# Shaping an antibody against Athe_1143

The target is Athe_1143, a nucleoid-associated protein from Caldicellulosiruptor bescii. The site considered here spans two helical stretches and the loops near both ends of its chain.

Target sequence: MAKNKFPGLGGGFNINQLQKQARKMQEEIEKLQEELNQREIEVSSGGGAVKVVINGKKEIKSIQILPEVVDPEDVETLQDLIVACVNEAIRKVDKMVEEEMQKVTGFGIPGLF

Starting antibody Fv: VH: QVQLQESGPGLVKPSETLSLTCTVSGFLSRFSLYHWVRQAPGKGLEWLGVISRKGNTYYNTPFTSRLTISVDTSKNQFSLKLSSVTAADTAVYYCAREYGYGGLHWGQGTLVTVSS VL: EIVLTQSPDFQSVTPKEKVTITCRASQSVDNFLHWYQQKPDQSPKLLIKHASKLESGIPSRFSGSGSGTDFTLTINSLEAEDAATYYCQQNLIIPATFGQGTKLEIK

Structure prediction before any mutation:
Amino acid sequence: MAKNKFPGLGGGFNINQLQKQARKMQEEIEKLQEELNQREIEVSSGGGAVKVVINGKKEIKSIQILPEVVDPEDVETLQDLIVACVNEAIRKVDKMVEEEMQKVTGFGIPGLF
Amino acid sequence: QVQLQESGPGLVKPSETLSLTCTVSGFLSRFSLYHWVRQAPGKGLEWLGVISRKGNTYYNTPFTSRLTISVDTSKNQFSLKLSSVTAADTAVYYCAREYGYGGLHWGQGTLVTVSS
Amino acid sequence: EIVLTQSPDFQSVTPKEKVTITCRASQSVDNFLHWYQQKPDQSPKLLIKHASKLESGIPSRFSGSGSGTDFTLTINSLEAEDAATYYCQQNLIIPATFGQGTKLEIK
């Protein structure tokens, strides 16, 4: 059909090759996702006053706070630093995952993905 | 988990064009295909077509003359236009995402009624 | 086009019983066969992907098996909330296709 112009889709593409490409894509995505789930990054706020370690599945592994910013009479500044650091950590994980996934090429049905 | 939401008019007159948009939370993924599926009242699921992030499409055979699916990556949206509608096109319309030859994750669905 | 034929079309079942639904493909789809649950007035919900992989958040009483042309969805101990219509779907060969559905009701 004029609207359905994909090599390998309804146009005589070998079924065994479709299965092989689909399995390869499934395996590659799973492998990369597992690696990214384990990959850790460190993010800081307040010039290092708060540090957060987060992994690719957005699990926070640790929070380190310099004693110098722990002031019982100014809890709001500490809270703001923690919120900023956590939000930045989440944003950086999302960016890392996006960038790594965009590097994967040459899989799936040719001309479709 | 990605979320999808259909939007568009719920009532369309016969012979006019049905137009729907699906908004995807987050970004459109290059590992994904974006589907339109419909379900007439009391009936099964009918696959309409698919589009990739790059805009490559495949339409189910009965709809090739009337159906257009498009994508807008800057808005994280894909859209459906079905021309020359009749009462037979009355259905709940779903958008859905397929990730890496996986199963579909579905939007909420929107009822479109074709009536004078 | 790959035709998916489900069996049975309809089944009335007692709670806590084991329920088996089958899906037969007209040609091999490898493990690219997925199962959905649809309750009245709701969108389909993914239960099982790739024939046997349970989707996150789905109760473990649901399981899937099979490869190639013959697939089975199993509900090990049926609960009242499982009353729904169940669909299989393949996405190896475009156009993607669905089974005709299996409606489960509680006795």
């Amino acid at each position: 059909m004029a609207k359905n112009k994909f090599p390998g889709l309804g146009g005589g593409f070998n079924i065994n090759q479709l299965q092989k490409q689909a399995r390869k894509m499934q395996e590659e995505i799973e492998k990369l996702q597992e690696e990214l789930n384990q990959r850790e990054i460190e993010v800081s706020s307040g010039g290092g006053a708060v540090k957060v370690v987060i992994n690719g599945k957005k699990e926070i592994k640790s929070i380190q706070i310099l004693p110098e910013v722990v002031d019982p009479e100014d809890v709001e500044t500490l809270q703001d630093l923690i919120v900023a650091c956590v939000n930045e950590a989440i944003r950086k994980v999302d960016k890392m995952v996006e960038e790594e996934m965009q590097k994967v090429t040459g899989f799936g049905i040719p001309g479709l993905f | 988990q990605v979320q999808l939401q259909e939007s568009g008019p719920g009532l369309v007159k016969p012979s006019e064009t049905l137009s729907l948009t699906c908004t995807v939370s987050g970004f459109l993924s290059r590992f994904s295909l974006y589907h339109w599926v419909r379900q007439a009242p009391g009936k099964g699921l009918e696959w309409l077509g698919v589009i990739s992030r790059k805009g490559n499409t495949y339409y189910n055979t009965p709809f090739t003359s009337r159906l257009t699916i498009s994508v807008d990556t800057s808005k994280n949206q894909f859209s459906l236009k079905l021309s020359s509608v009749t009462a037979a096109d009355t259905a709940v319309y779903y958008c859905a995402r397929e990730y890496g030859y996986g199963g579909l994750h579905w939007g909420q669905g929107t009822l479109v009624t074709v009536s004078s | 086009e790959i035709v998916l034929t489900q069996s049975p079309d309809f089944q009335s079942v007692t709670p806590k019983e084991k329920v088996t639904i089958t899906c037969r493909a007209s040609q091999s789809v490898d493990n690219f066969l997925h199962w959905y649950q649809q309750k009245p007035d709701q969108s389909p919900k993914l239960l099982i992907k790739h024939a046997s992989k349970l989707e996150s958040g789905i109760p473990s009483r649901f399981s899937g098996s099979g490869s190639g042309t013959d697939f089975t969805l199993t509900i090990n101990s049926l609960e009242a909330e499982d009353a729904a219509t169940y669909y299989c779907q393949q996405n190896l060969i475009i156009p993607a296709t669905f089974g005709q559905g299996t409606k489960l009701e509680i006795k």

Numbering runs sequentially along each chain. Antibody residues are marked VH or VL, and unmarked residues belong to the target. Every structure and effect described here is a model's prediction, untested at the bench. Each mutant is built from and compared with the incumbent, the best design so far, and its changes are carried forward only if it takes over that role.

## The CDR loops

The first mutant enlarges two CDR-H1 side chains, VH Phe31→Trp and VH Ser32→Phe. The starting antibody has no reliable pose, so its contacts are unknown. Predicted binding is essentially unchanged, and the start remains the incumbent. The added aromatic bulk leaves the pose unresolved.

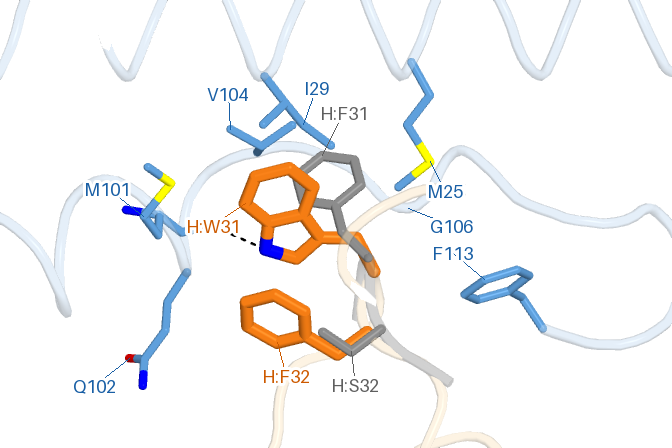
VH Phe31→Trp and VH Ser32→Phe near Met25, Ile29 and Met101, with the old antibody overlaid on the new pose, old side chains gray, new ones orange and target residues blue. In every panel, a dashed line is a polar contact in that particular model; only those that persist from model to model count as bonds in the text.

VH Tyr101→Phe removes a hydroxyl from CDR-H3, while VL Leu92→Met puts a more flexible side chain in CDR-L3. Predicted affinity falls. With no trustworthy pose, contacts cannot say why.

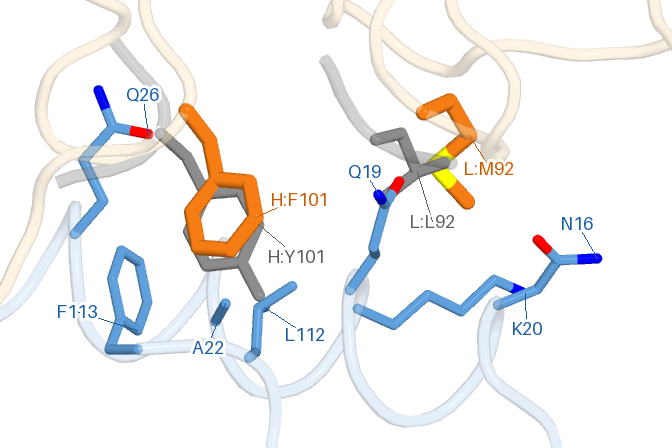
VH Tyr101→Phe and VL Leu92→Met with Gln19, Ala22, Gln26 and Leu112.

Next, VH Arg30→Leu takes a charge out of CDR-H1, and VL Phe32→His makes a CDR-L1 ring more polar. The pair is predicted to be harmful, and the placement is again too uncertain to interpret.

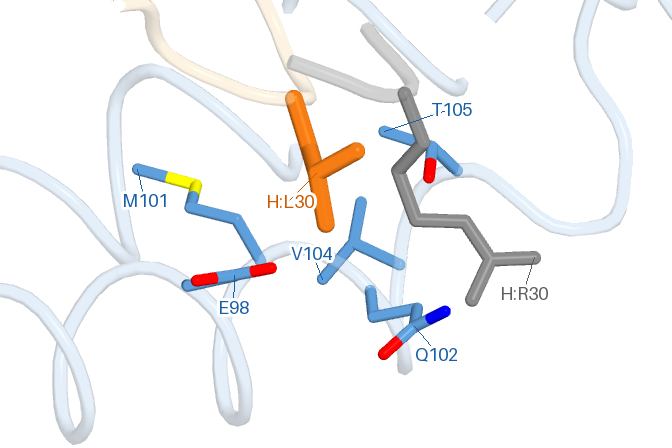
VH Arg30→Leu near Glu98, Met101 and Gln102.

VL Asn31→Ile makes a CDR-L1 position hydrophobic, and VL Ile93→Val trims a CDR-L3 side chain. Predicted affinity rises, giving a new incumbent. A pose now emerges, with VL Val93 against Ile15 and VL Ile31 grazing Arg23 and Gln26. Either change may help seat VL along this helix.

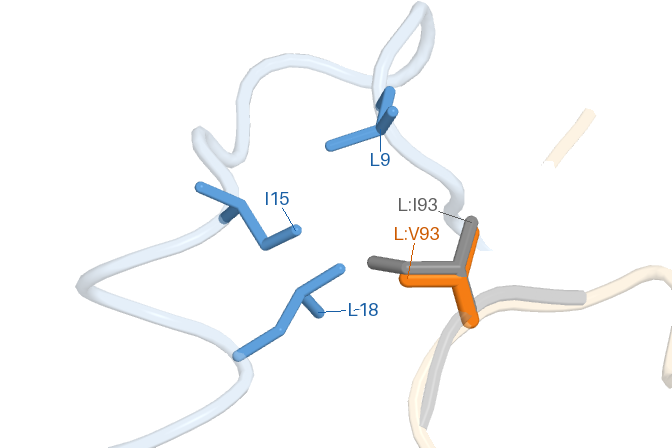
VL Ile93→Val beside Leu9, Ile15 and Leu18.

## The helices and the C-terminal tail

VH Glu98→Gln neutralizes a CDR-H3 residue that brushes Phe113, and VL Ile94→Leu reshapes a CDR-L3 residue resting on Phe6. Predicted binding is improved, and both are kept. VH Gln98 still brushes Phe113, while VL Leu94 only skims Gly8 and Leu112. Elsewhere, VH Phe31 reaches Leu32, and hydrogen bonds join VH Thr68 to Lys3 and the VH Tyr101 backbone to Gln26. Removing a negative charge near the target's terminal carboxylate may contribute.

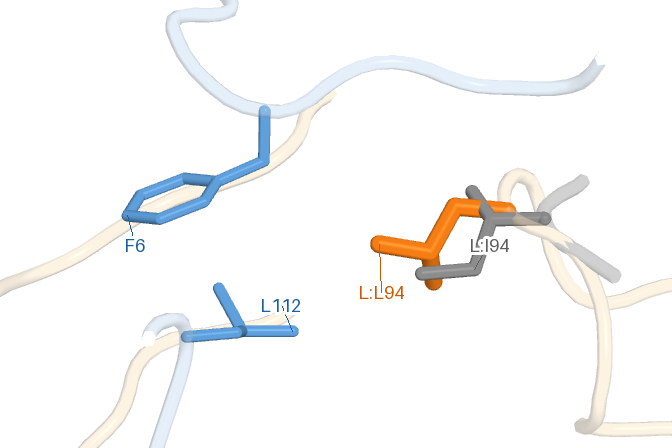
VL Ile94→Leu with Phe6 and Leu112.

VH Phe31→Leu shrinks a residue lying against Ile29, Leu32, Met101, Val104 and Ile109, while VH Gly100→Phe adds a ring where CDR-H3 hardly reaches Met25, Gln26, Ile29 and Phe113. With them come VL Asn91→Gly, which has no regular partner, and VL Val93→Ala, now only grazing Leu18. Predicted affinity increases, and this mutant takes over.

The pose shifts. VH Phe100 nestles among Met25, Ile29, Met101 and Phe113, and VH Leu31 moves onto Glu98, Met101 and Gln102. VH Ser29 and the VH Arg30 backbone gain hydrogen bonds to Glu98, while CDR-H2 loses those to the Leu112 backbone. Plausibly, the new ring covers the hydrophobic patch and frees CDR-H1 to engage Glu98.

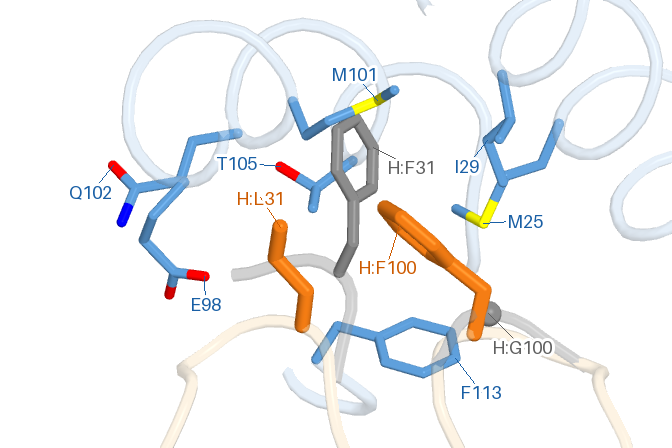
VH Phe31→Leu and VH Gly100→Phe among Met25, Ile29, Glu98 and Met101.

VH Leu28→Phe and VH Gly102→Asn alter positions without lasting contacts. They accompany VL Val29→Ile, at the edge of Gln19, and VL Ala93→Val, where alanine just reaches Ile15 and Leu18. The set is predicted to be helpful and joins the incumbent. VH Asn102 hydrogen-bonds to Gln26 as VL His50 stops doing so, and VL Val93 fits against Leu9, Ile15 and Leu18. The other two positions gain no contacts, so fuller packing and the new amide are the likelier contributors.

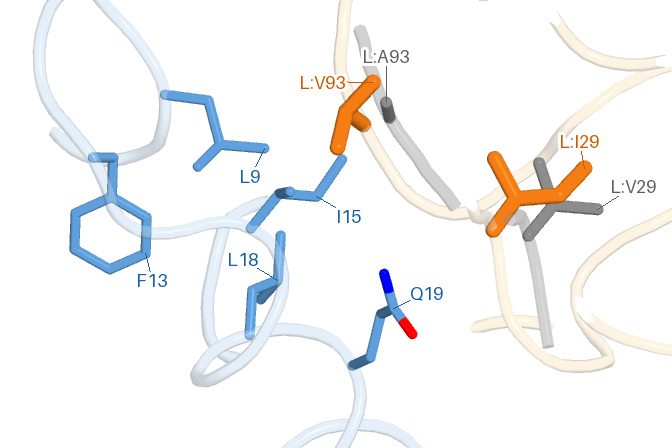
VL Ala93→Val and VL Val29→Ile with Leu9, Ile15, Leu18 and Gln19.

## CDR-H2, CDR-H3 and their neighbors

VH Arg53→Tyr and VH Lys54→Asn replace CDR-H2 residues that stand clear of the target. The same mutant carries VH Gln98→Arg, lightly touching Leu112, and VH Asn102→Ser, at the bond to Gln26. Predicted affinity falls sharply. VH Arg98 meets Leu112 and Phe113 and bonds to the Leu112 backbone, but VH Ser102 loses Gln26 and VH Phe100 leaves Met25. Those losses, or a charge confined beside hydrophobic residues, may outweigh the gains.

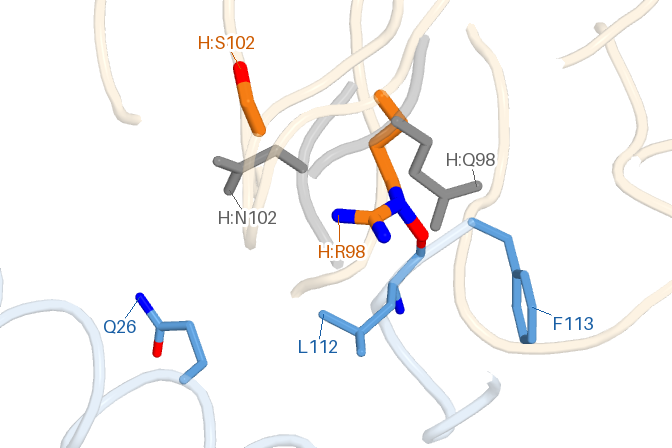
VH Gln98→Arg and VH Asn102→Ser with Gln26, Leu112 and Phe113.

VH Thr57→Gln changes a residue bonded to the backbones of Lys3 and Lys5, and VH Tyr59→Phe one that leans on Lys3 and bonds to Asn4. Predicted binding is about the same, so the incumbent stays. VH Gln57 trades the Lys3 bond for contact with Met1. The bonds to Lys5 and Asn4 use the antibody's backbone and survive, which probably explains the tolerance.

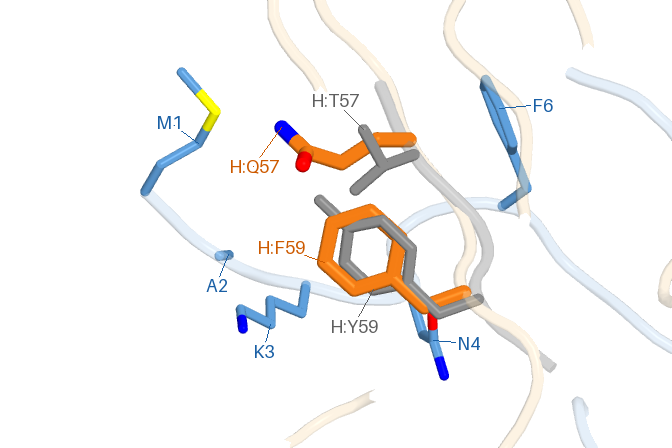
VH Thr57→Gln and VH Tyr59→Phe beside Met1, Lys3 and Asn4.

VH Phe100→Gly removes the ring touching Met25, Ile29, Met101, Thr105 and Ile109. It comes with VL Ile29→Val near Gln19, VL Ile31→Asn on Arg23, and VL Val93→Ile against Leu9, Ile15 and Leu18. Predicted affinity decreases. Glycine scarcely reaches the patch, VL Ile93 keeps only Ile15, and CDR-H1 swaps its Glu98 bonds for bonds to the Gln102 and Val104 backbones. Thinner packing by both chains is a likely cause.

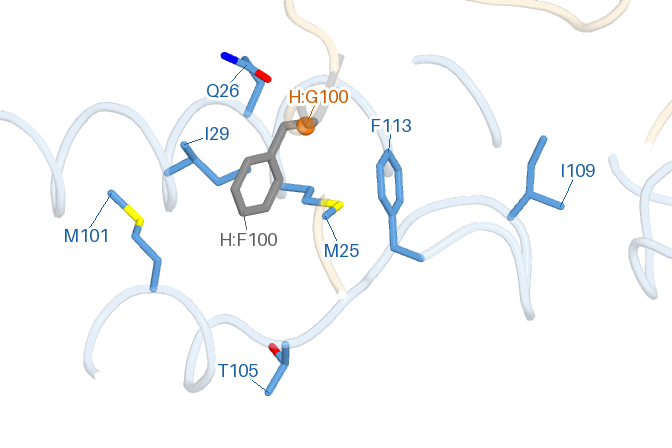
VH Phe100→Gly facing Met25, Ile29, Met101 and Ile109.

At the same patch and the neighboring Gln26 bond, VH Phe100→Leu is paired with VH Asn102→Thr. Predicted binding is reduced. Leucine retains only Ile29 and Met101, and threonine finds no stable partner. Each preserves the general chemistry of its position but seems to lack the reach.

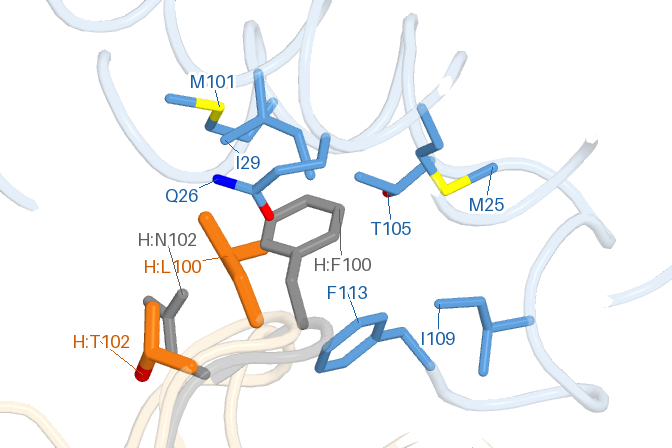
VH Phe100→Leu and VH Asn102→Thr with Gln26, Ile29 and Met101.

VH Ser32→Asp adds a charge at a glancing contact with Phe113, and VH Asn56→Ser shortens a side chain lying on Phe6. Together they lower predicted affinity. VH Ser56 only brushes Lys5, and VH Leu33 also parts from Phe6. Uncovering that ring may be costly, as may placing an acid near the target's C-terminus.

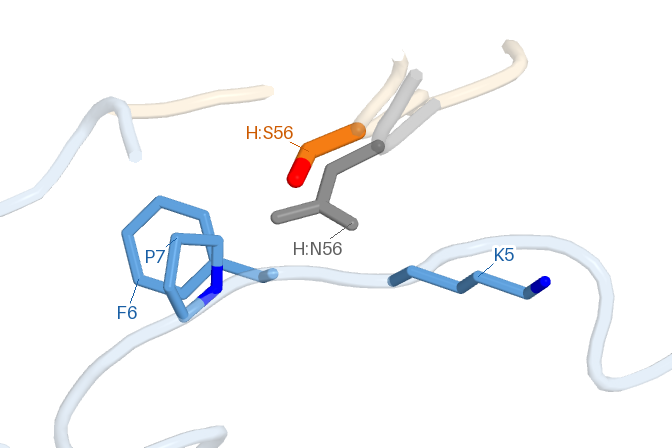
VH Asn56→Ser near Lys5, Phe6 and Pro7.

VH Leu33→Ser alters a residue touching Phe6, Leu112 and Phe113. VH Tyr101→Trp replaces a ring that contacts Ala22, Ile109 and Leu112 and bonds to the Pro110 backbone. VH Gln98→Arg and VL Val93→Ile recur alongside them. The combination is predicted to be harmful. VH Ser33 and VH Arg98 hold no contacts, and VL Ile93 again keeps only Ile15. Tryptophan gains Met25 but gives up Pro110 and Leu112, suggesting that a looser grip on the tail is part of the cost.

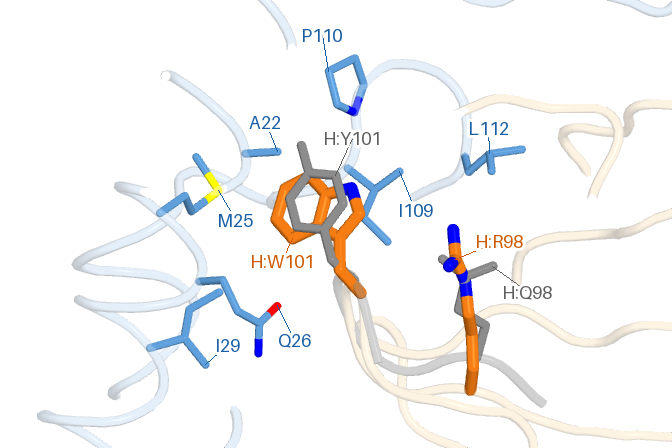
VH Tyr101→Trp and VH Gln98→Arg with Ala22, Gln26, Pro110 and Leu112.

## Across the VH and VL surfaces

VH Asn56→Gln on Phe6 and VH Asn102→Tyr at Gln26 are combined with two CDR-L1 changes: VL Ser28→Asp, whose serine bonds to Gln19, and VL Ile31→Arg, on Arg23. Predicted affinity decreases steeply. Both VH positions keep their interactions, but VL Asp28 retains only its backbone bond and VL Arg31 makes little contact with Arg23. Repulsion between the arginines could contribute, and VH Phe100 also slips off Met25.

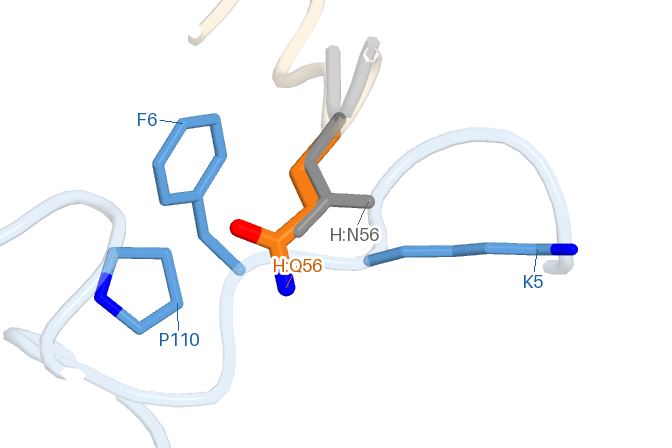
VH Asn56→Gln beside Lys5, Phe6 and Pro110.

VH Tyr58→Arg replaces a ring on Asn4 and Phe6, and VL Phe32→Leu one on Ala22, Arg23 and Gln26. In CDR-L3, VL Leu92→Ile alters the contact with Ile15, Leu18 and Gln19, and VL Leu94→Tyr that with Phe6 and Leu112. Predicted binding is greatly reduced, and the antibody can no longer be placed reliably. Disturbing several packed surfaces at once may be responsible, but no change can be singled out.

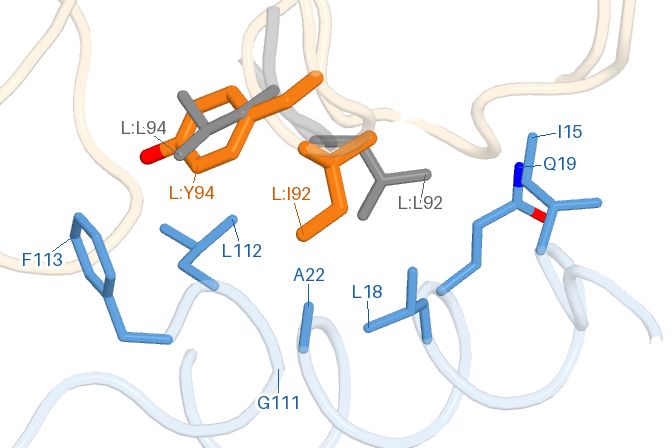
VL Leu92→Ile and VL Leu94→Tyr with Ile15, Leu18 and Leu112.

Four changes restore starting residues: VH Leu31→Phe on Glu98, Met101 and Gln102, VH Phe100→Gly in the hydrophobic patch, VL Ile31→Asn on Arg23, and VL Val93→Ile by Ile15. The fall in predicted affinity is large. VH Phe31 moves into the vacated patch, the CDR-H1 bonds to Glu98 vanish, and both VL positions lose their packing. Apparently, a ring supplied from CDR-H1 cannot make up for these losses.

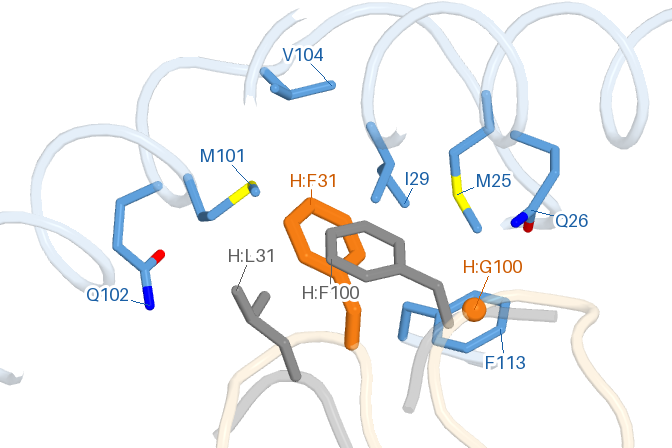
VH Leu31→Phe and VH Phe100→Gly among Met25, Ile29, Met101 and Phe113.

VH Leu31→Ile moves a branch point beside Glu98, Met101 and Gln102, and VH Ser32→Thr adds a methyl near Phe113. VH Tyr99→Gly removes a ring that skims Val97 and Met101, while VL His50→Trp enlarges a CDR-L2 ring on Gln26. This mutant is predicted to be very harmful. VH Ile31 keeps its partners and VL Trp50 adds Glu30, though VH Phe100 loses Met101. These modest differences hardly explain the outcome; perhaps VH Tyr99 supports the shape of CDR-H3.

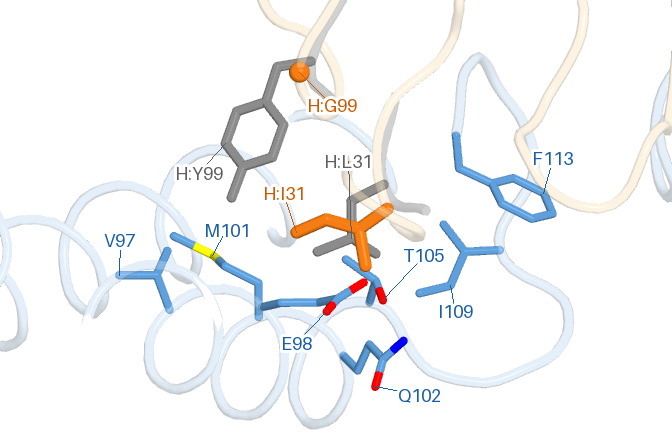
VH Leu31→Ile and VH Tyr99→Gly near Val97, Glu98 and Met101.

## The whole interface

The best design is the incumbent formed when VH Phe28, VH Asn102, VL Ile29 and VL Val93 enter together. It also carries VH Leu31, VH Gln98, VH Phe100, VL Ile31, VL Gly91 and VL Leu94. Its predicted binding is greatly improved over the start, although confidence in the modelled interface is only moderate.

Final antibody: VH: QVQLQESGPGLVKPSETLSLTCTVSGFFSRLSLYHWVRQAPGKGLEWLGVISRKGNTYYNTPFTSRLTISVDTSKNQFSLKLSSVTAADTAVYYCARQYFYNGLHWGQGTLVTVSS VL: EIVLTQSPDFQSVTPKEKVTITCRASQSIDIFLHWYQQKPDQSPKLLIKHASKLESGIPSRFSGSGSGTDFTLTINSLEAEDAATYYCQQGLVLPATFGQGTKLEIK

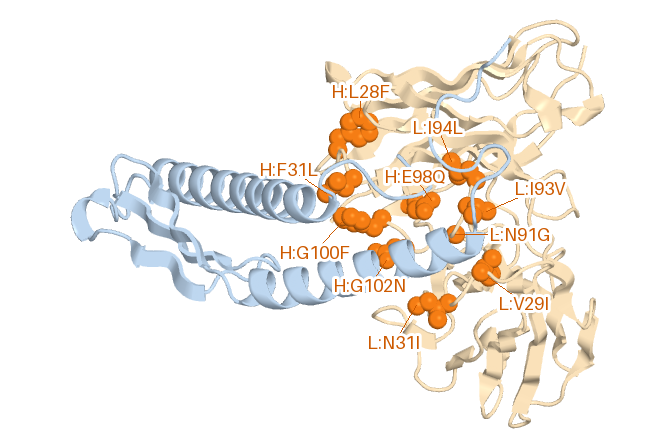
The final complex, with the target pale blue, the antibody pale orange and side chains that differ from the start as orange spheres.

The predictions favor hydrophobic packing bordered by polar contacts. VH Phe100 covers the patch around Met25, Ile29 and Met101, while VH Tyr101 offers the tail both a ring and a hydroxyl. Leucines at VH 33 and VL 94 bridge Phe6 and Leu112, and VL Leu92 and a compact VL Val93 cover Ile15 and Leu18. VL Ile31 and VL Phe32 lie against Arg23.

Around these, the favored design pairs leucine at VH 31 with CDR-H1 hydrogen bonds to Glu98. It presents an amide at VH 102 to Gln26 and a serine at VL 28 to Gln19, with salt bridges from VL Asp30 to Arg23 and VL Lys53 to Glu30. CDR-H2 holds the N-terminal loop partly through its backbone, leaving some side-chain freedom at VH 57 and VH 59.

The predictions argue against shrinking VH Leu33, VH Tyr99 or VH Phe100, against isoleucine at VL 93, and against arginine at VH 98 or VL 31. Because every mutant combines changes, each of these preferences remains an inference.